The target is a bacterial endonuclease: MVYWVYILFSVNAQKRYIGQTDDLDRRVREHNDPSHNTMKFTSKHPGPWVLVYSEQYETRSEAMRRERWFKSGRGRAWLDAQGIGRASPPGAD

Starting antibody Fv, with heavy and light chains each numbered sequentially: VH: QVQLQESGPGLVKPSETLSLTCTVSGFSIRSSEIHWVRQAPGKGLEWLGVIFAPIFTNYNTPFTSRLTISVDTSKNQFSLKLSSVTAADTAVYYCARQNSPGLDHWGQGTLVTVSS VL: EIVLTQSPDFQSVTPKEKVTITCRASQSIDDDLHWYQQKPDQSPKLLIKHASTLQSGIPSRFSGSGSGTDFTLTINSLEAEDAATYYCQQSATAPWTFGQGTKLEIK

Predicted complex (target, then binder):
């Protein structure tokens, strides 16, 4: 069983979204479908939401722990240090 | 089963462009992070850059003017181009998949020799 | 750029002994440090991720420890098949960097 931690970015919102799921393709579609979107954050901000980063885990516990870490100050700093979900560094085209 | 395989010409002339392909299978190319790493003969590992598919790249500083990493999702392929090569670019070139920042799957590597 | 310095560069070891390899980072990288094994003519293989988490399929004789700037890879009872070059690698900040490597040979 594969569990995903994933990062979406909306250029229109200029915002990152961090989530966890067991079906990445379906969840990304749900984030972008106003009639199915039950997520508080992405339903309140303009899309489209583009997948920009992901990690796979064997257990839900691992994925949830990593999701919480990404939502912390340290995790957000790590994403910034990689250039994930921000104005692209040189060579990102 | 996750697989990566590098391919490309084994010999490139100085000042030309080195062009490699990494063909992948067993995972979603649309949601993957692929790194390129090289190793000069008898030397250590050198990180070249990463593509966070589908569009974000980050390159090691010495290579920012010469390196392009790209993806073609319809072909399950990642590509590396390194321009203006010299003998110092002779190395085994690897593509590797990132999972939870570790590079958990590597291609077999392909030797590229830069020589006249 | 974060420089990783491994010690020793080379070590000749006897089977069944405990082997310790160190990696020192030029600045704090928390636990964003990973260990790889590379046998001759092979690609690197991930052993340890996030300083101490054993990668699936890796024998339990391998372990990792440390955080911040000082990290250790331990092989608790060396097997002949462990003769290889070992690299640490940081993922705290781009560009990602590797240590210079530690070569283990069997006596």
């Amino acid at each position: 069983m594969v569990y995903w931690v994933y990062i979406l970015f909306s250029v229109n919102a200029q915002k990152r979204y961090i989530g966890q799921t067991d079906d990445l393709d379906r969840r990304v579609r749900e984030h972008n479908d106003p009639s199915h979107n039950t997520m508080k954050f992405t339903s309140k901000h303009p899309g489209p939401w583009v997948l920009v980063y992901s990690e796979q885990y064997e257990t839900r516990s691992e994925a949830m722990r990593r999701e919480r870490w990404f939502k912390s100050g340290r995790g957000r700093a790590w994403l910034d240090a990689q250039g994930i979900g921000r104005a692209s560094p040189p060579g990102a085209d | 089963q996750v697989q990566l395989q590098e391919s490309g010409p084994g010999l490139v002339k100085p000042s030309e462009t080195l062009s490699l392909t990494c063909t992948v299978s067993g995972f979603s190319i649309r949601s993957s992070e692929i790194h390129w790493v090289r190793q000069a003969p008898g030397k250590g590992l050198e990180w070249l850059g990463v593509i966070f598919a589908p569009i974000f790249t980050n390159y090691n500083t010495p290579f920012t003017s010469r390196l392009t990493i790209s993806v073609d999702t319809s072909k399950n392929q990642f590509s590396l181009k390194l321009s203006s090569v010299t003998a110092a670019d002779t190395a085994v070139y690897y593509c590797a998949r990132q999972n939870s920042p570790g590079l958990d799957h590597w291609g077999q590597g392909t030797l590229v020799t830069v020589s006249s | 750029e974060i420089v990783l310095t491994q010690s020793p560069d080379f070590q000749s070891v006897t089977p069944k002994e405990k082997v310790t390899i160190t990696c020192r980072a030029s600045q704090s990288i928390d636990d964003d440090l990973h260990w790889y094994q590379q046998k001759p003519d092979q690609s690197p293989k991930l052993l340890i991720k996030h300083a101490s988490t054993l990668q699936s399929g890796i024998p339990s004789r391998f372990s990792g420890s440390g955080s911040g700037t000082d990290f250790t890879l331990t092989i608790n009872s060396l097997e002949a098949e462990d003769a290889a070059t070992y690299y640490c690698q940081q993922s705290a900040t781009a560009p990602w960097t590797f240590g210079q490597g530690t070569k283990l040979e069997i006596k």

All structures here are predictions, and every outcome is computed from the modelled interface rather than measured.

Q: Heavy P101, in CDR-H3, rests against target E55, R66 and W78. What does the substitution P101E do?

A: Predicted binding is much weaker, and the variant cannot be placed reliably on the target, so its contacts are unknown. Glutamate may be repelled by target E55, and the loop may miss proline's rigid ring. The starting design remains the template, the best design so far, on which each step builds.

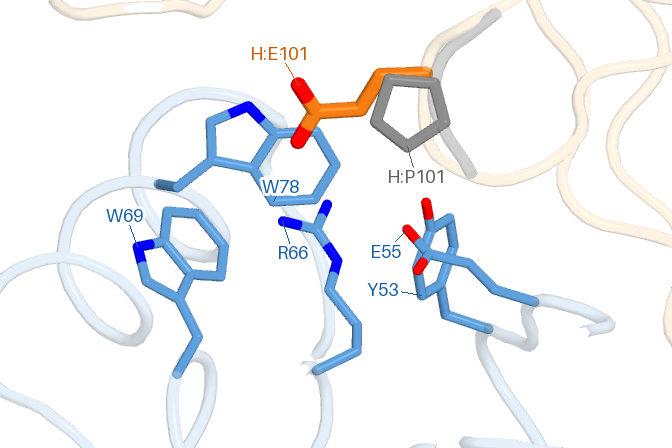
Heavy P101E overlaid on the template's pose, with the old side chain gray, the new one orange, and target E55, R66, W78 and neighbors blue. Dashes in these pictures mark polar contacts in a single prediction; some don't hold up in repeat predictions, and the text doesn't count them.

Q: Light A94, in CDR-L3, only grazes target A81 and Q82. How does A94D fare?

A: Computed binding goes down sharply, and alanine stays. Again no dependable bound structure emerges. One possible reason is that these target residues lie at a helix end, where exposed backbone carbonyls would disfavor a nearby negative charge.

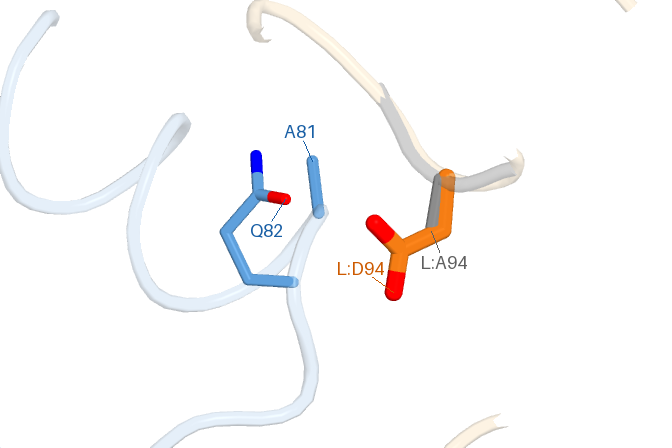
Light A94D overlaid on the template's pose, beside target A81 and Q82.

Q: Heavy S100, in CDR-H3, lies against target Y57. What follows from S100Q?

A: Predicted affinity increases greatly, and S100Q enters the template. Glutamine keeps the contact with target Y57 and adds a hydrogen bond to the backbone of target Q56. Its greater length probably lets it reach a polar partner that serine could not.

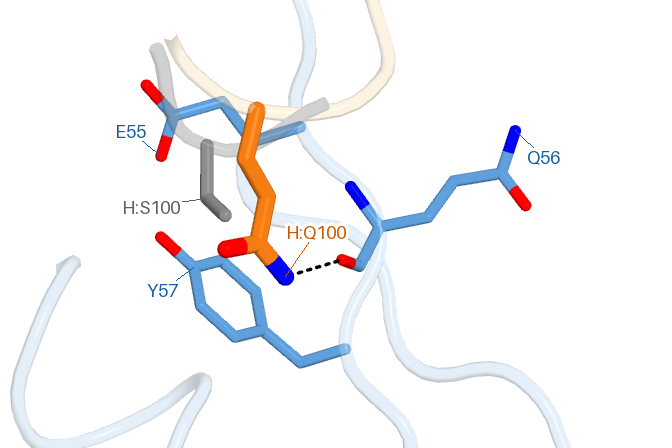
Heavy S100Q with target E55, Q56 and Y57.

Q: In this template, heavy F56 of CDR-H2 makes only glancing contact with target V52 and R86. What is the effect of F56L?

A: Predicted binding is essentially unchanged, so phenylalanine is kept. Leucine settles against target V52 and I84, a reasonable hydrophobic match, but the closer contact brings no clear benefit.

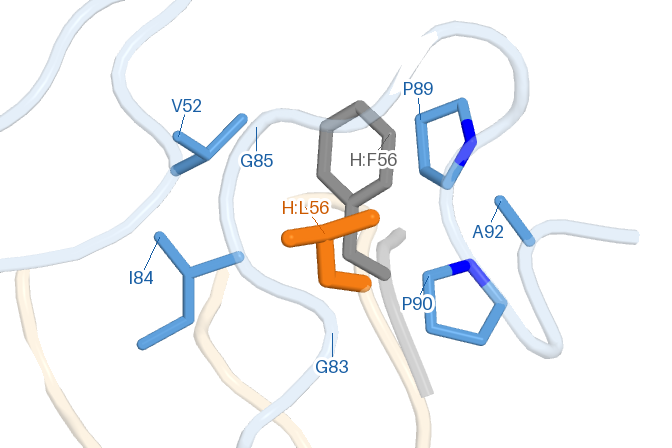
Heavy F56L with target V52, I84 and nearby residues.

Q: Light S91, in CDR-L3, hydrogen-bonds through its backbone to target W78 and Q82. What happens with S91Y?

A: The variant is a poorer predicted binder and is set aside. Tyrosine keeps the backbone bond to target W78 and leans on that residue, but the bond to target Q82 is gone, as is the contact of heavy P101 with target E55. The bulky ring may push neighboring parts of the interface out of position.

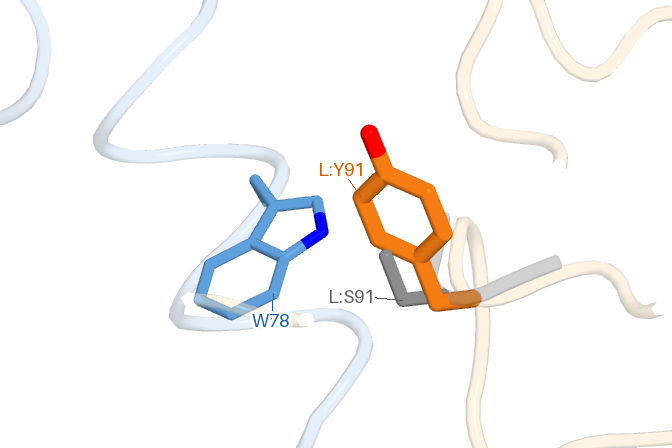
Light S91Y beside target W78.

Q: Heavy A53, in CDR-H2, just brushes target L51. How does the design respond to A53I?

A: The predicted effect is negative, and the template keeps alanine. Isoleucine still only skims the target, at L51 and V52. Elsewhere, heavy P54 gains contact with target V50 while light T93 loses contact with target A81, suggesting that the added bulk shifts the binder without finding a pocket to fill.

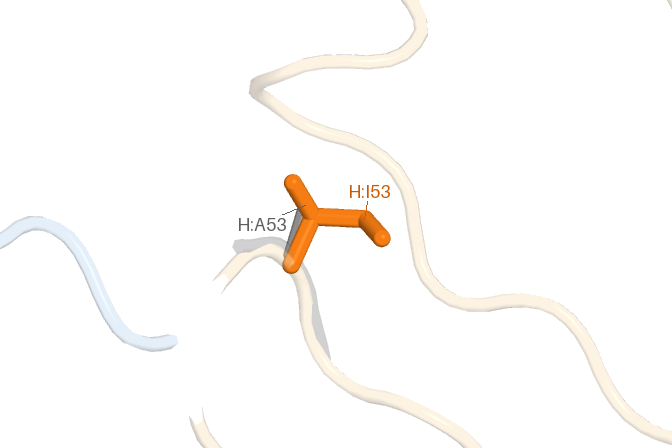
Heavy A53I, with no target residue near enough to draw.

Q: Heavy N99, in CDR-H3, sits against target Q56, and their backbones share a hydrogen bond. What does N99T do?

A: Computed binding goes up, and N99T is carried forward. Threonine makes the same contacts, so these do not explain the gain. Target Q56 lies in a strand, and threonine may adopt the extended shape needed to pair with it more readily than asparagine does.

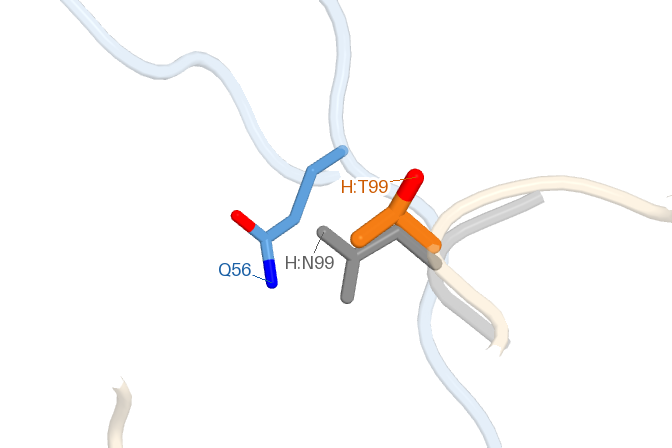
Heavy N99T next to target Q56.

Q: Heavy F52, in CDR-H2, nestles against target Y53 and I84. What comes of F52Y?

A: Predicted affinity holds about level, and the substitution is not adopted. Tyrosine retains both contacts and also reaches target Q82. Heavy P54, I55 and F56 gain contacts with target V50, V52 and F9, respectively, while heavy F56 loses target G83 and light T93 loses target A81. These gains and losses may cancel.

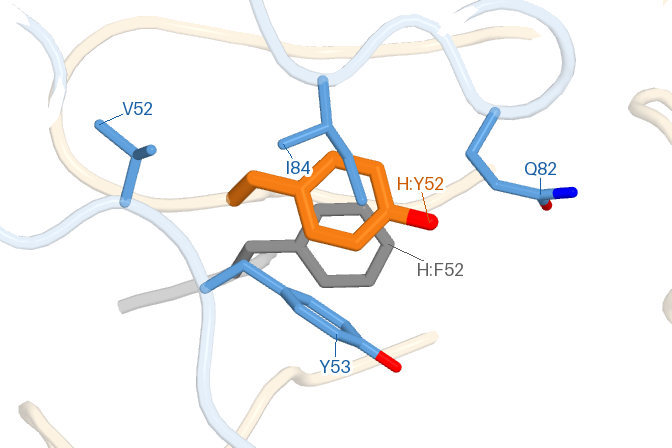
Heavy F52Y among target V52, Y53, Q82 and I84.

Q: Heavy T99 lies against target Q56 and pairs with its backbone. What is the result of T99G?

A: Predicted affinity decreases steeply, so threonine stays. Glycine makes no lasting contact with the target. Heavy Q100 trades target Y57 for E55, and heavy P101 loses target E55 and W78, although heavy F56 gains target V52. Glycine's flexibility probably unsettles CDR-H3, so even a backbone bond can depend on the side chain.

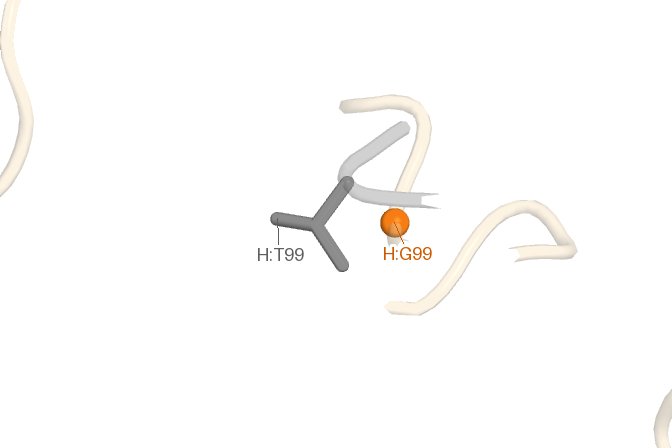
Heavy T99G, with the template overlaid on the variant's pose and no target residue close enough to show.

Q: Heavy I55, in CDR-H2, touches target V50. How does I55V compare?

A: Computed binding hardly moves, and isoleucine is retained. The shorter valine has no consistent target contact, while heavy E33 gains packing against target S54. The contact with target V50 appears to contribute little, or to be easily offset.

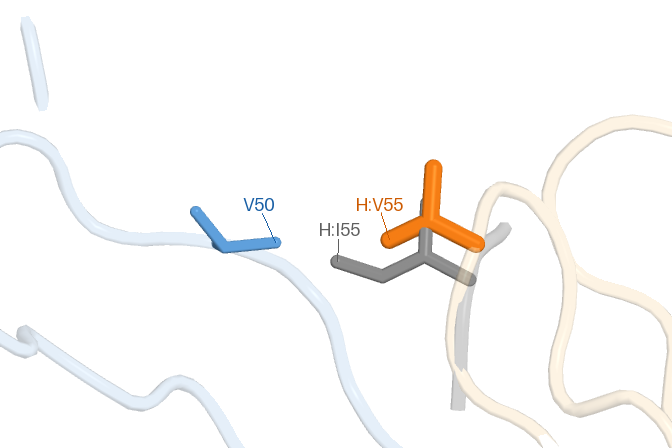
Heavy I55V near target V50.

Q: Heavy E33, in CDR-H1, rests on target Y53 and hydrogen-bonds to the backbone of target S54. What happens with E33N?

A: This is a better predicted binder, and it becomes the template. Asparagine gives up the packing against target Y53 but keeps the bond to S54. A neutral amide likely supplies that bond at a lower cost, since stripping water from a charged carboxylate is expensive.

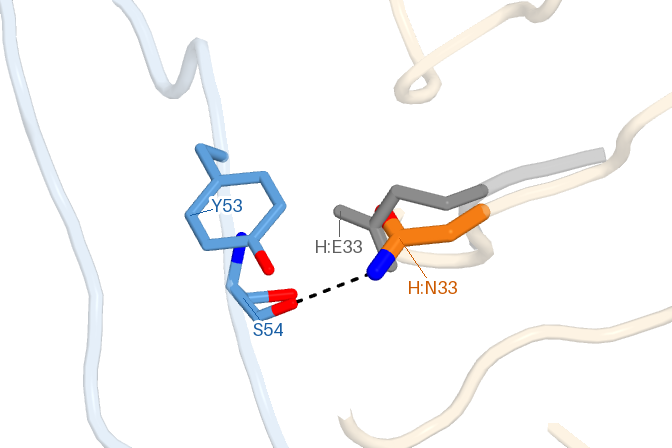
Heavy E33N with target Y53 and S54.

Q: Heavy F56 now lies against G83 and I84 in a target loop. What does F56Y do?

A: The predicted effect is neutral, leaving the template as it is. Tyrosine keeps both contacts, adds target V52 and hydrogen-bonds to the backbone of target G83. The new bond may merely replace one that water would otherwise make.

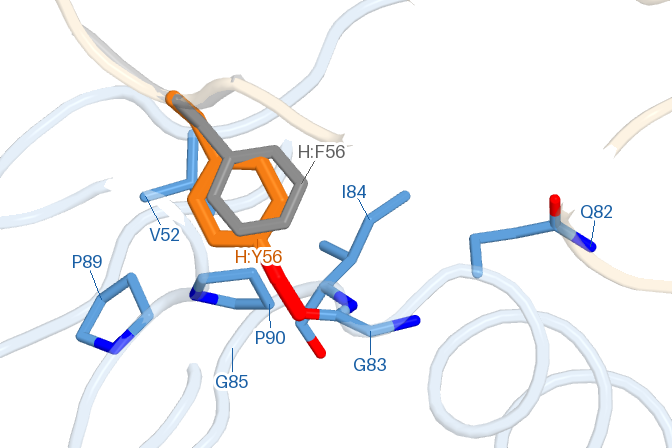
Heavy F56Y with target V52, G83, I84 and their neighbors.

Q: Heavy T99 still contacts target Q56, with a hydrogen bond between their backbones. How does T99Q fare?

A: Predicted binding is about as strong as before, and threonine remains. Glutamine preserves both interactions and adds a side-chain hydrogen bond to target Q56, without evident gain. Backbone shape may matter most here, since threonine and glutamine both tend to suit strands better than asparagine or glycine.

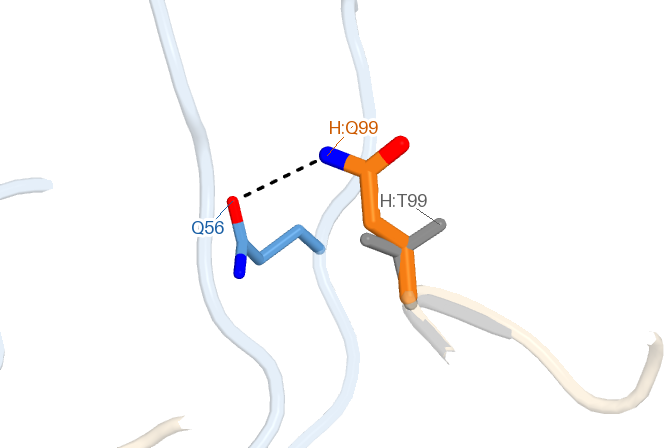
Heavy T99Q beside target Q56.

Q: Heavy N58, in CDR-H2, hydrogen-bonds to the backbone of target Q82. What follows from N58Q?

A: There is no clear change in predicted affinity, so asparagine is kept. Glutamine makes the same bond, and the backbone of light A94 gains one to target Q82. The site seems to accommodate an amide of either length.

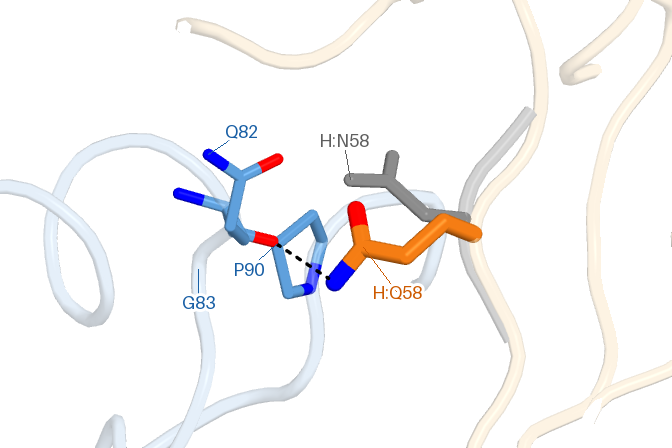
Heavy N58Q with target Q82, G83 and P90.

Q: The ring of heavy F56 meets target G83 and I84. What is the effect of F56M?

A: Computed binding stays roughly where it was, and so the template is unchanged. Methionine lies against target V52 and P90 instead. Phenylalanine, leucine, tyrosine and methionine perform alike despite differing contacts, which suggests that no particular fit is required here.

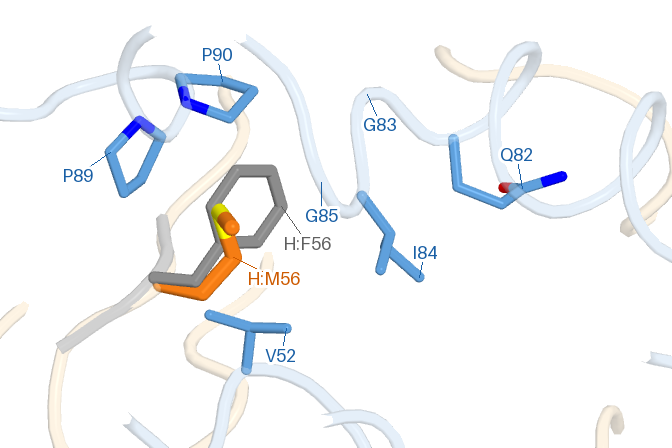
Heavy F56M amid target residues including V52, G83, I84 and P90.

Q: Heavy N33 hydrogen-bonds to the backbone of target S54. How does the design respond to N33V?

A: Predicted binding is weaker, and asparagine stays. Valine, whose side chain cannot form hydrogen bonds, makes only faint contact with target S54. Being uncharged is apparently not enough at this position, which also seems to need a polar group for the target backbone.

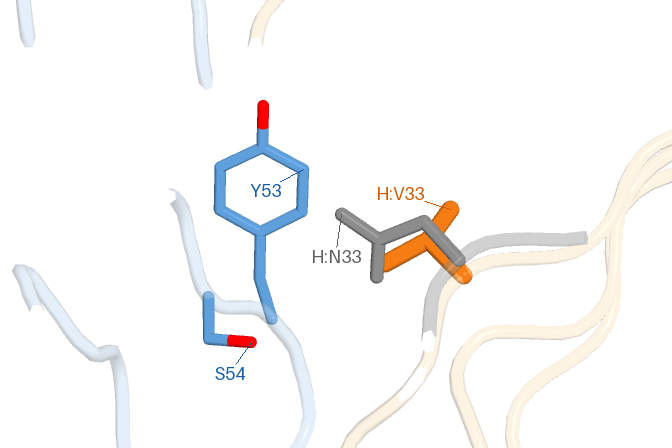
Heavy N33V near target Y53 and S54.

Q: Heavy A53 remains in marginal contact with target L51. What comes of A53S?

A: The variant is a comparable predicted binder and is not carried forward. Serine likewise only grazes target L51. Given the result with isoleucine, small size seems to count for more here than polarity.

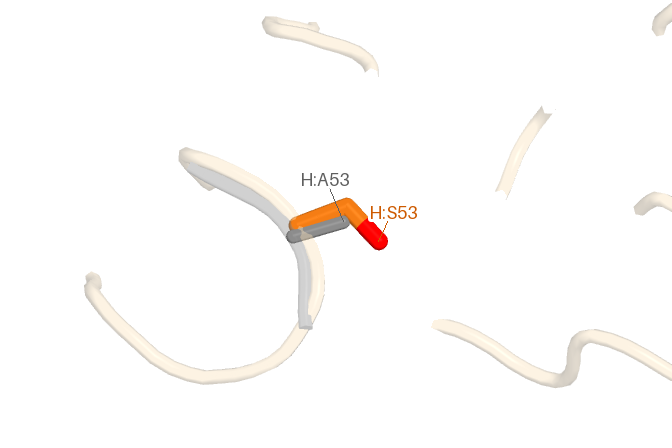
Heavy A53S, with no target residue within drawing range.

The best design overall carries heavy E33N/N99T/S100Q. Its predicted binding is much stronger than that of the starting design, and its interface is modelled with confidence.

Final sequence: VH: QVQLQESGPGLVKPSETLSLTCTVSGFSIRSSNIHWVRQAPGKGLEWLGVIFAPIFTNYNTPFTSRLTISVDTSKNQFSLKLSSVTAADTAVYYCARQTQPGLDHWGQGTLVTVSS VL: EIVLTQSPDFQSVTPKEKVTITCRASQSIDDDLHWYQQKPDQSPKLLIKHASTLQSGIPSRFSGSGSGTDFTLTINSLEAEDAATYYCQQSATAPWTFGQGTKLEIK

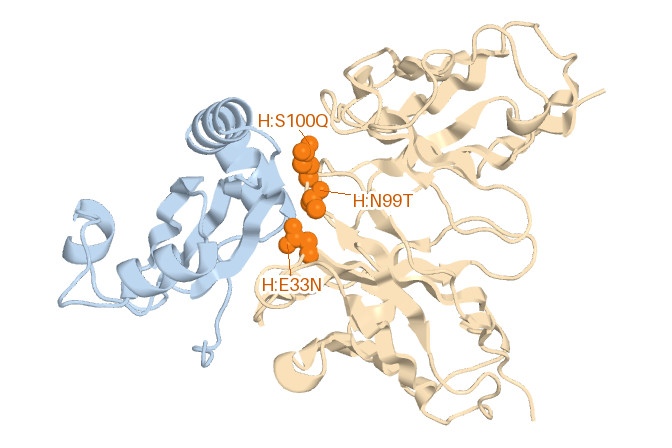
The whole final complex, with the target pale blue, the binder pale orange and the side chains of heavy E33N/N99T/S100Q as orange spheres.

Against this target, the predictions favor a binder that meets the backbone of the target strand at S54 and Q56 with uncharged polar residues. Heavy position 33 does best with asparagine, which hydrogen-bonds without bringing a charge. Heavy 99 suits threonine or glutamine, probably because they support backbone pairing, and heavy 100 benefits from glutamine's reach to target Q56 while lying against Y57. Proline at heavy 101 continues this stretch against target E55 and W78.

The modelled interface also rests on target Y53 and on the helix bearing target W78, A81 and Q82. An aromatic ring at heavy 52 covers target Y53 and I84, and an amide at heavy 58 bonds to the backbone of target Q82. Light 91 bonds to the helix through its own backbone and does better as serine than as tyrosine. Heavy Q98 and light A92, T93 and W96 add hydrogen bonds, though no step tests them. Heavy 55 and 56 tolerate the largely hydrophobic alternatives tried.

The predictions disfavor acidic side chains at heavy 33, heavy 101 and light 94, bulk at heavy 53 and light 91, glycine at heavy 99, and loss of the hydrogen bond at heavy 33. Extra contacts alone often leave computed binding unchanged, so the favored substitutions are those that preserve or add to the bonds with the target strand's backbone.